Designing a minibinder against a Halobacteriales acyl-CoA thioesterase

Target sequence: MSQTEPFTTEIAVRYRDLDPENHVNNAVYGTYIEQARLTYLDHVLEKAADDSRVVIAHLSIDYQRPVTLSDESVAVTVRTTELNDSSIPMEFELRTSDGIAATGESVMVTVDEDGDPRPIPSAWRDRITSFEPAL

Starting binder: SNYYEEQRKLIELSIEIQNRIVDRLEAKIKEGDKFAAKAARRYIADLKDEIVFMEELLEELLASGKDSPEAIKEIMEMLEKLKERVNQ

Structure prediction before any mutation:
């Protein structure tokens, strides 16, 4: 499943996403990133996703342009940038027809039942490295 | 400008957008795209929650008396059709 183009998913803008200025609320960009990350993991890991739970240790978002309902959807590009012992840094780009609306970074950590970091499952490593040629 | 009229028009636009997205998902499923079927289930679940939110808001707009009842009811009908579509 090697991929030469970055993984991208479309996320619909909802009426309820809008603030009083009729722009997507800044906090909502984080939900678009979360949805895109879940779609990426579902696509890349398939059933192996059940091998571990995760928590998000870090999320940052740089806002560049407002998003409106007229944009209809946001194309979110997702890429794994590193595979550490227990953590998985990822990068995000949120685009509309007007260009880049925001960029983001997150760090996902594989955890055990107690919420403590655990090693990334070998199946996850295999599938992510097969999917991300630049790793 | 009339805030209530503006919100009604944004809800209408949202319904139109949601119908177009459902059209695209249905087309991909018809083509046999297994990822589209999985994506459609996730999208439909989120859309059902959005429909409930929009129904409640349209009822509040109607009860307010600050915008055309006829225009609001027309959008309620559009939303009901979308609701029927996603419940099939």
């Amino acid at each position: 499943m090697s991929q030469t183009e970055p993984f991208t998913t479309e996320i619909a803008v909802r009426y309820r996403d809008l603030d009083p200025e009729n722009h997507v609320n800044n906090a909502v960009y984080g939900t678009y990133i979360e949805q895109a990350r879940l779609t990426y993991l579902d696509h890349v890991l398939e059933k192996a996703a059940d091998d571990s739970r995760v928590v998000i240790a870090h999320l940052s978002i740089d806002y560049q342009r407002p998003v409106t309902l007229s944009d209809e959807s946001v194309a979110v590009t997702v890429r794994t940038t590193e595979l550490n012992d227990s953590s998985i840094p990822m990068e995000f780009e949120l685009r509309t027809s007007d260009g880049i609306a925001a960029t983001g970074e997150s760090v996902m950590v594989t955890v055990d039942e107690d919420g403590d970091p655990r090693p990334i499952p070998s199946a996850w490593r295999d599938r992510i490295t097969s999917f991300e040629p630049a790793l | 400008s009339n805030y209530y009229e503006e919100q009604r028009k944004l809800i209408e636009l949202s319904i139109e957008i949601q119908n177009r997205i459902v059209d695209r998902l249905e087309a991909k499923i018809k083509e046999g795209d297994k990822f589209a079927a999985k994506a459609a289930r996730r999208y439909i679940a989120d859309l059902k929650d959005e429909i409930v939110f929009m129904e409640e808001l349209l009822e509040e707009l109607l009860a307010s008396g600050k915008d055309s009842p006829e225009a609001i009811k027309e959008i309620m009908e559009m939303l009901e059709k979308l609701k029927e579509r996603v419940n099939q």

Nothing here has been assayed: every structure and every effect on binding is a model's prediction.

Step 1. We change glutamine 18 to histidine in helix 1 and glutamate 50 to aspartate in helix 2. Gln18 grazes the target; Glu50 pairs with target Arg16. Predicted binding goes up, and this becomes the parent sequence. Asp50 keeps hydrogen bonds to the backbone of target Tyr15 and Arg16, while binder Asp49 gains a salt bridge to target Arg14. The shorter acid may fit better, though neither edit is tested alone.

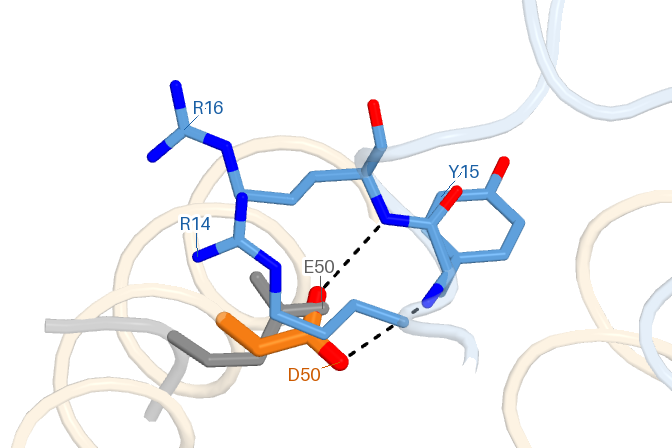
Glutamate 50 to aspartate, with the old side chain gray, the new one orange, and target Arg14, Tyr15 and Arg16 blue. Throughout, dashed lines are the polar contacts of just the one model drawn; some don't hold up in repeat predictions, and the text doesn't count them.

Step 2. Glutamine 7 and isoleucine 11, both touching target Tyr15 from helix 1, go to phenylalanine. Carrying these, the binder is predicted to bind far worse than the parent. No reliable pose emerges; two rings probably crowd Tyr15 and forfeit glutamine's hydrogen bonds.

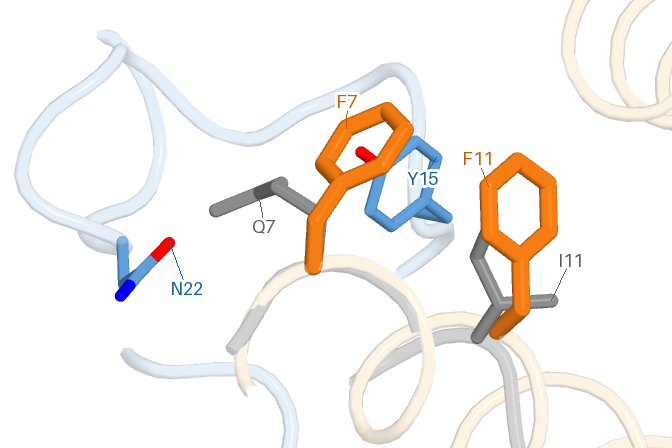
Glutamine 7 and isoleucine 11 to phenylalanine, with target Tyr15 and Asn22.

Step 3. Next come isoleucine 21 to threonine, leucine 57 to phenylalanine, glutamate 60 to leucine and lysine 83 to glutamate. Only Leu57, in helix 2, has a firm contact, with target Tyr15. Modelled engagement intensifies, so we keep all four. The pose shifts: Phe57 lies against Tyr15, and Glu83 in helix 3 pairs with target Arg16. Aromatic packing and complementary charge may both help.

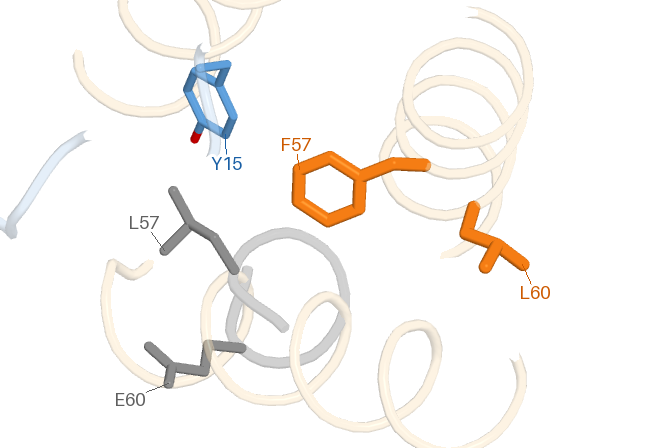
Leucine 57 to phenylalanine and glutamate 60 to leucine near target Tyr15, with the old binder on the new pose.

Step 4. We try threonine 21 to tyrosine, phenylalanine 35 to glutamate, alanine 39 to glutamine and glutamate 83 to lysine. These respectively touch target Ala12 (faintly), Glu46, Asp42 and Arg16. With these edits, the complex is expected to form less readily. Tyr21 and Gln39 reach the backbone of target Glu10 in a shifted pose, apparently too little to offset losing Glu83's salt bridge and other contacts.

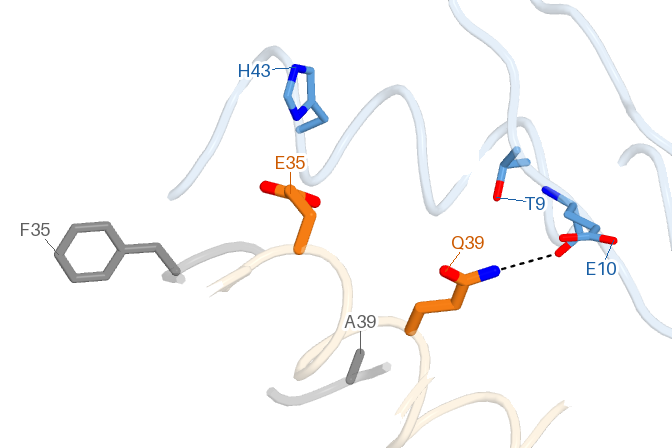
Alanine 39 to glutamine and phenylalanine 35 to glutamate near target Glu10 and His43, with the old binder on the new pose.

Step 5. Now phenylalanine 35 goes to methionine, aspartate 50 and methionine 76 to phenylalanine, and glutamate 83 to serine. Phe35 touches target Glu46; the others meet target Arg16. This makes for a far worse predicted binder. Both new rings rest on Arg16, but packing probably cannot replace two salt bridges.

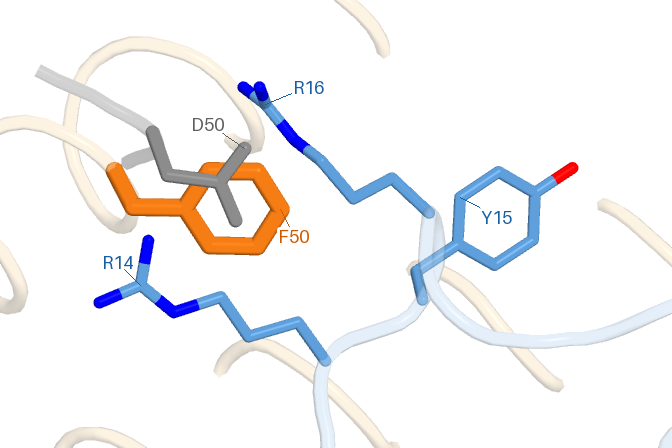
Aspartate 50 to phenylalanine, with target Arg14, Tyr15 and Arg16.

Step 6. Take arginine 42 to glutamate, glutamate 56 to asparagine, leucine 62 to lysine and isoleucine 75 to valine, all lacking steady target contacts in the parent. Computed binding rises, giving a new parent. The replacements make no steady contacts either. Binder Asp46 gains a salt bridge to target Arg14, but the contacts offer no clear explanation.

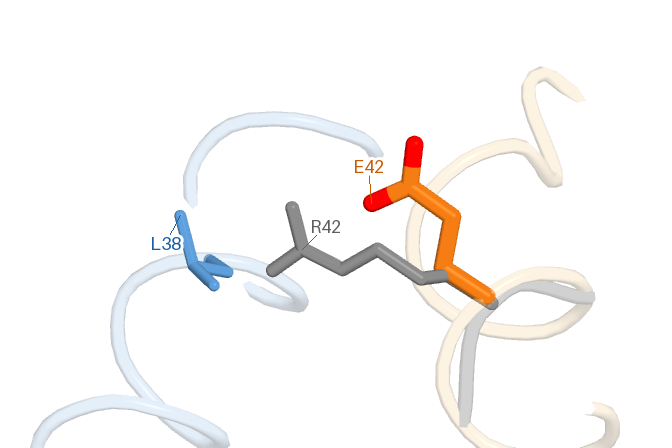
Arginine 42 to glutamate, with target Leu38.

Step 7. We change isoleucine 11 to phenylalanine, histidine 18 to isoleucine, tyrosine 43 to leucine and phenylalanine 53 to tyrosine. These respectively touch target Tyr15, Arg14, Ala12 and Arg16. So edited, the binder is expected to bind far worse. The pose moves, positions 18 and 43 disengage, and Phe11 only brushes Tyr15. Losing Tyr43's hydrogen bond to the target backbone may contribute.

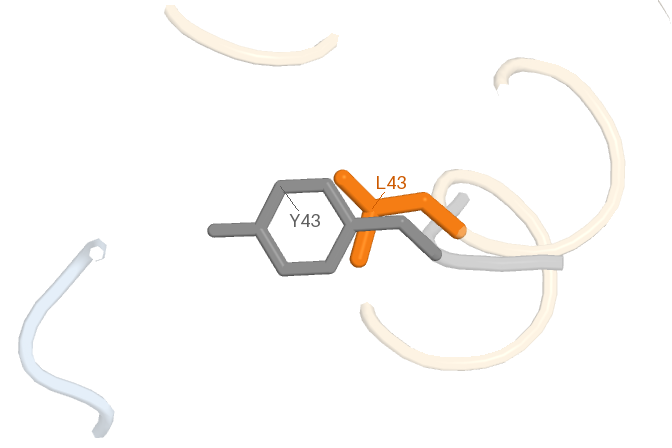
Tyrosine 43 to leucine, with the old binder on the new pose.

Step 8. Arginine 20 goes to glutamate, lysine 38 to glutamine, and phenylalanine 53 and glutamate 83 to methionine. Arg20 pairs with target Glu72, Lys38's backbone bonds to target Asp42, and the other two meet target Arg16. Predicted engagement wanes sharply, leaving no dependable pose. Removing two charge pairs, and putting an acid near Glu72, is a plausible cause.

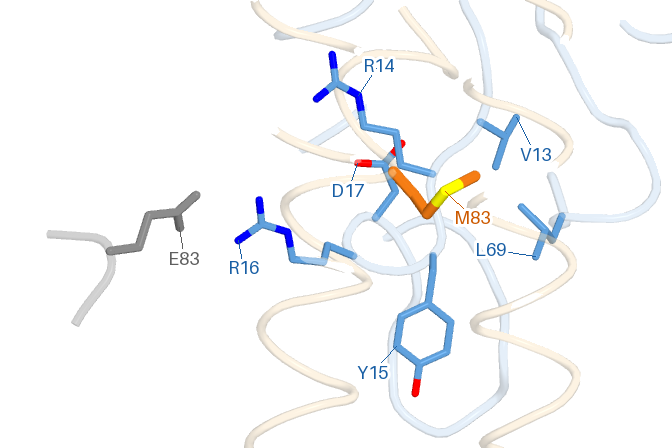
Glutamate 83 to methionine, laid onto the earlier pose near target Arg14, Tyr15 and Arg16.

Step 9. We edit alanine 37 to glycine and leucine 47 to lysine. Ala37, in a loop, bonds through its backbone to target Asp42; Leu47 skims target Arg14. The modelled complex now forms less readily than the parent's. Gly37 loses that bond, perhaps through flexibility. Lys47 brings positive charge beside Arg14, likely repelling it, and binder Asp46 loses its salt bridge there.

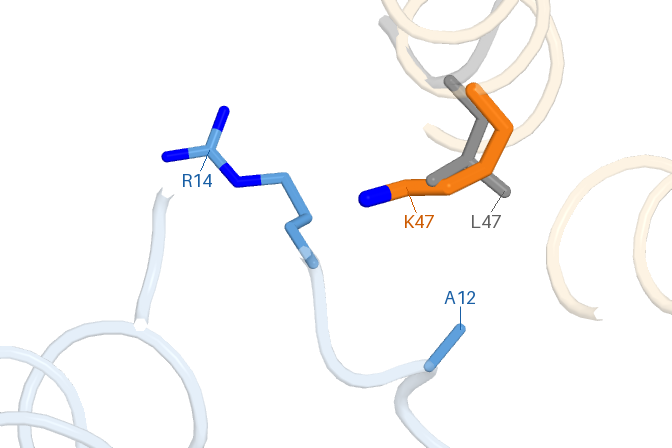
Leucine 47 to lysine, with target Ala12 and Arg14.

Step 10. Isoleucine 11, against target Tyr15, goes to valine, and lysine 38, backbone-bonded to target Asp42, to arginine. These make for an essentially unchanged binder in the prediction, so the parent stays. Both contacts survive, presumably because the swaps are conservative. Arg38 adds a salt bridge to the target's Asp50, without evident net benefit.

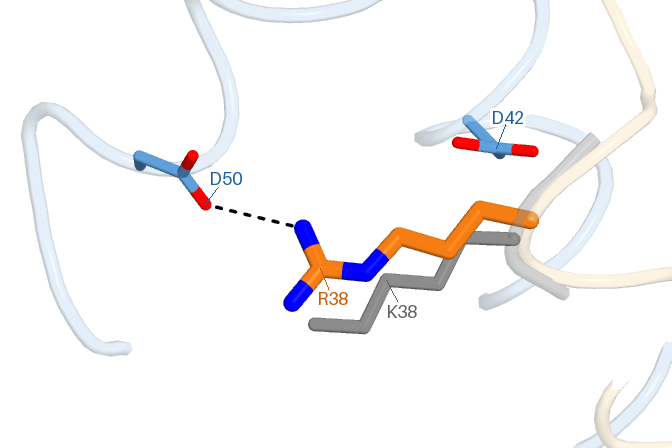
Lysine 38 to arginine, with target Asp42 and Asp50.

Step 11. Next are serine 14 to glutamate, valine 22 to leucine, glutamate 42 to arginine and glutamate 80 to lysine. Ser14 nestles against target Tyr15 and Leu69; Glu80 grazes target Arg16; the others are free. Predicted binding falls steeply. Arg42 pairs with target Asp42, but binder residues 38 and 39 lose their backbone bonds to it. Glu14 may be too bulky, and Lys80 puts like charge against Arg16.

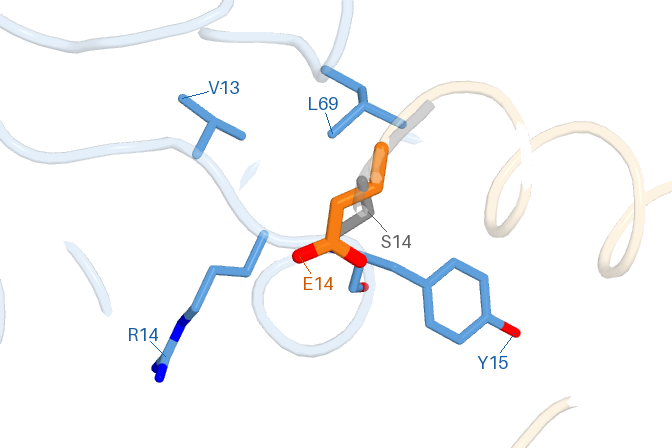
Serine 14 to glutamate, with target Arg14, Tyr15 and Leu69.

Step 12. We try leucine 10 to proline, alanine 36 to glutamine, alanine 37 to methionine and phenylalanine 57 to histidine. Leu10 and Phe57 contact target Tyr15; the loop alanines adjoin target Asp42. Carrying these, the binder should bind far worse, the model predicts. It finds no convincing pose. Proline, which disrupts helices, is one suspect.

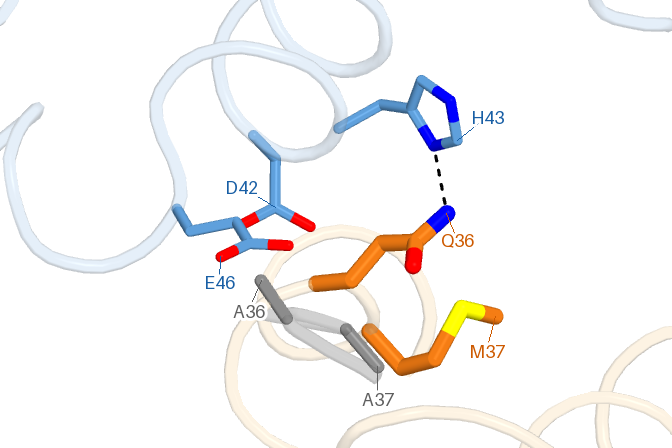
Alanine 36 to glutamine and alanine 37 to methionine, with target Asp42, His43 and Glu46.

Step 13. Glutamine 7 goes to methionine, serine 14 to tyrosine, arginine 24 to histidine and aspartate 46 to glutamate. Gln7 and Ser14 hydrogen-bond to target Tyr15, Arg24 brushes target Glu10, and Asp46 pairs with target Arg14. Computed engagement drops sharply, and placement becomes uncertain. Methionine cannot replicate glutamine's bonding, and tyrosine probably overfills serine's space.

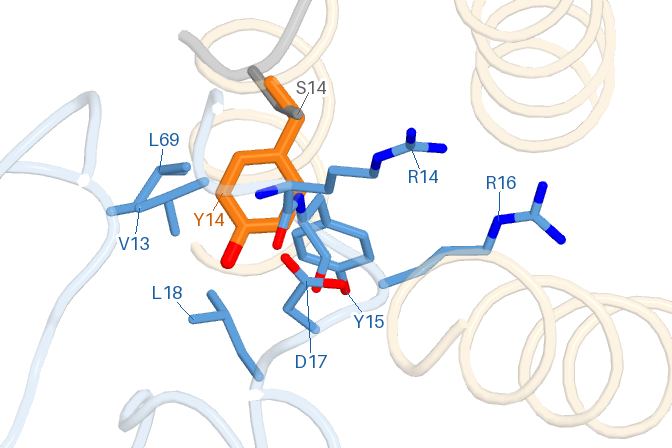
Serine 14 to tyrosine, laid onto the earlier pose near target Tyr15 and Leu69.

Step 14. Consider leucine 10 to isoleucine, serine 14 to tyrosine, tyrosine 43 to leucine and phenylalanine 53 to tyrosine. The first two touch target Tyr15 and Leu69, the others target Ala12 and Arg16. With these, the complex is predicted to form far less readily. The pose shifts, positions 14 and 43 lose their hydrogen bonds, and binder Leu13 and Ile17 leave Leu69, suggesting helix 1 is pushed aside.

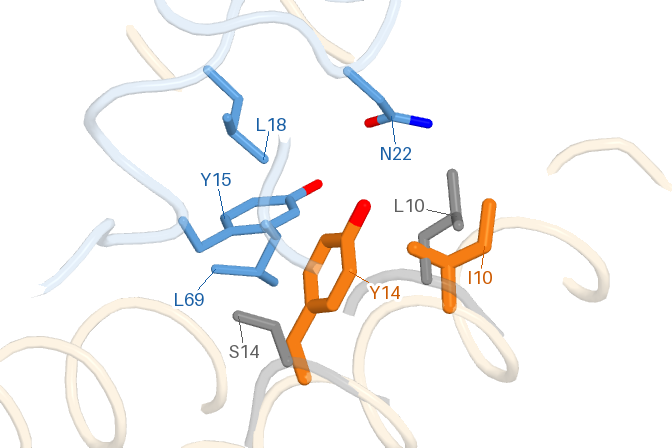
Serine 14 to tyrosine and leucine 10 to isoleucine near target Tyr15 and Leu69, with the old binder on the new pose.

Step 15. We change leucine 10 to glutamate, isoleucine 17 to methionine, alanine 39 to glycine and aspartate 46 to phenylalanine. Leu10 and Ile17 cover target Leu69, Ala39 meets target Asp42, and Asp46 pairs with target Arg14. The model makes this a far worse binder, with no trustworthy pose. Charge on a hydrophobic patch and a lost salt bridge could both hurt.

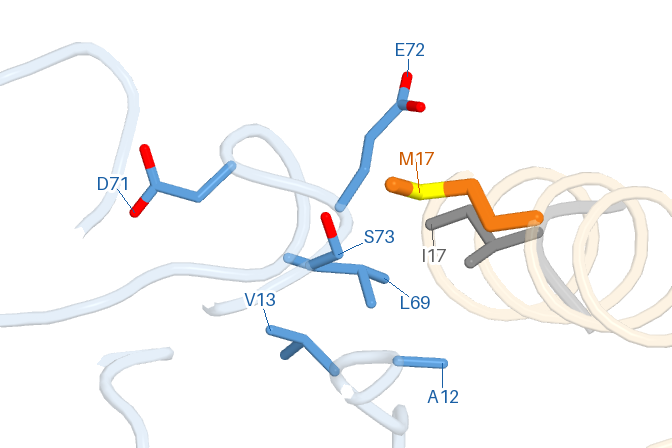
Isoleucine 17 to methionine, laid onto the earlier pose near target Leu69 and Glu72.

Step 16. Leucine 10, on target Tyr15 and Leu69, goes to glutamine; tyrosine 43, bonded to target Ala12's backbone, goes to phenylalanine. Predicted binding goes far down. In the shifted pose, Gln10 makes only glancing contacts, and Phe43 still touches target Ile11 but cannot make that bond. Leucine's nonpolar surface, tyrosine's hydroxyl, or both seem to matter.

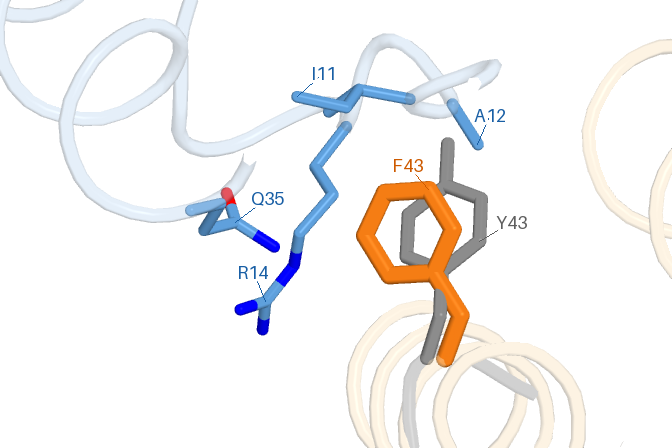
Tyrosine 43 to phenylalanine near target Ile11, Ala12 and Gln35, with the old binder on the new pose.

Step 17. Aspartate 50, bridging target Arg14 and Arg16, returns to glutamate, and phenylalanine 57, on target Tyr15, goes to isoleucine. This binder is expected to bind far worse than the parent. Glu50 keeps both salt bridges, but Ile57 misses Tyr15, and binder Phe53 and Met76 leave Arg16. Lost packing looks likelier than lost charge pairing as the cause.

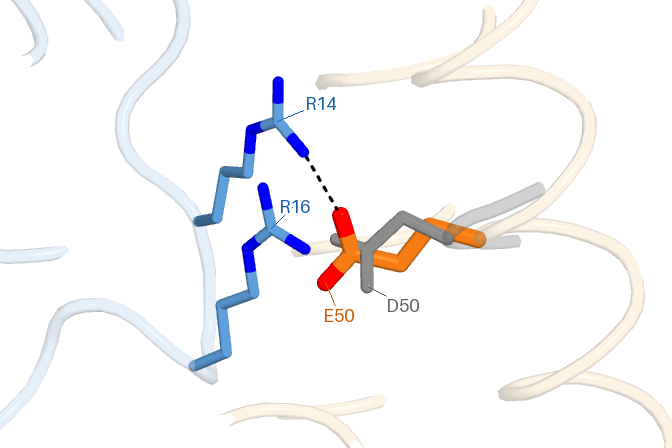
Aspartate 50 to glutamate, with target Arg14 and Arg16.

Step 18. We try leucine 10 to phenylalanine, arginine 24 to asparagine, alanine 37 to valine and phenylalanine 53 to leucine. These respectively touch target Tyr15, Glu10 (faintly), Asp42 and Arg16. Modelled engagement wanes severely, and no pose is credible. Position 10 may need leucine's particular shape, though the other edits could share the blame.

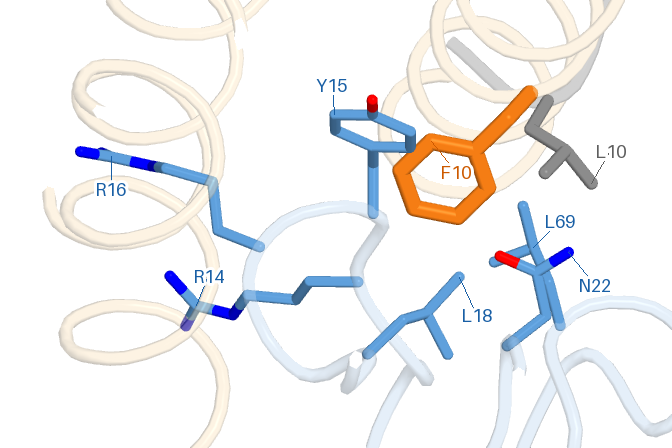
Leucine 10 to phenylalanine, laid onto the earlier pose near target Tyr15 and Leu69.

The best design comes from step 6 and carries the edits of steps 1, 3 and 6. It is predicted to bind far better than the start, with a confidently modelled interface.

Final binder: SNYYEEQRKLIELSIEIHNRTVDRLEAKIKEGDKFAAKAAREYIADLKDDIVFMENFLELLKASGKDSPEAIKEVMEMLEKLEERVNQ

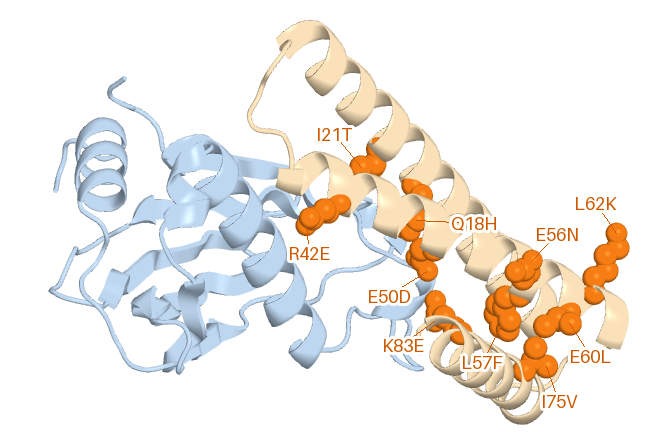
The final complex, with the target pale blue, the binder pale orange, and side chains that differ from the start as orange spheres.

So what does this target want? The predictions favor close packing around its Tyr15 and Leu69. The binder supplies hydrogen-bonding Gln7, small Ser14, aliphatic Leu10, Leu13 and Ile17, isoleucine or valine at 11, and aromatic Phe57. Target Arg14 and Arg16 favor acids, here binder Asp46, Asp50 and Glu83, with Phe53 and Met76 packed alongside. At the edges, binder Arg20 pairs with target Glu72, Tyr43 bonds to target Ala12, and the backbone of binder residues 37 to 39 holds target Asp42.

The predictions disfavor bulk at binder positions 11 and 14, replacing Leu10 or Tyr43, and positive charge near the target's arginines. Because the edits always come in groups, each single-position preference remains an inference.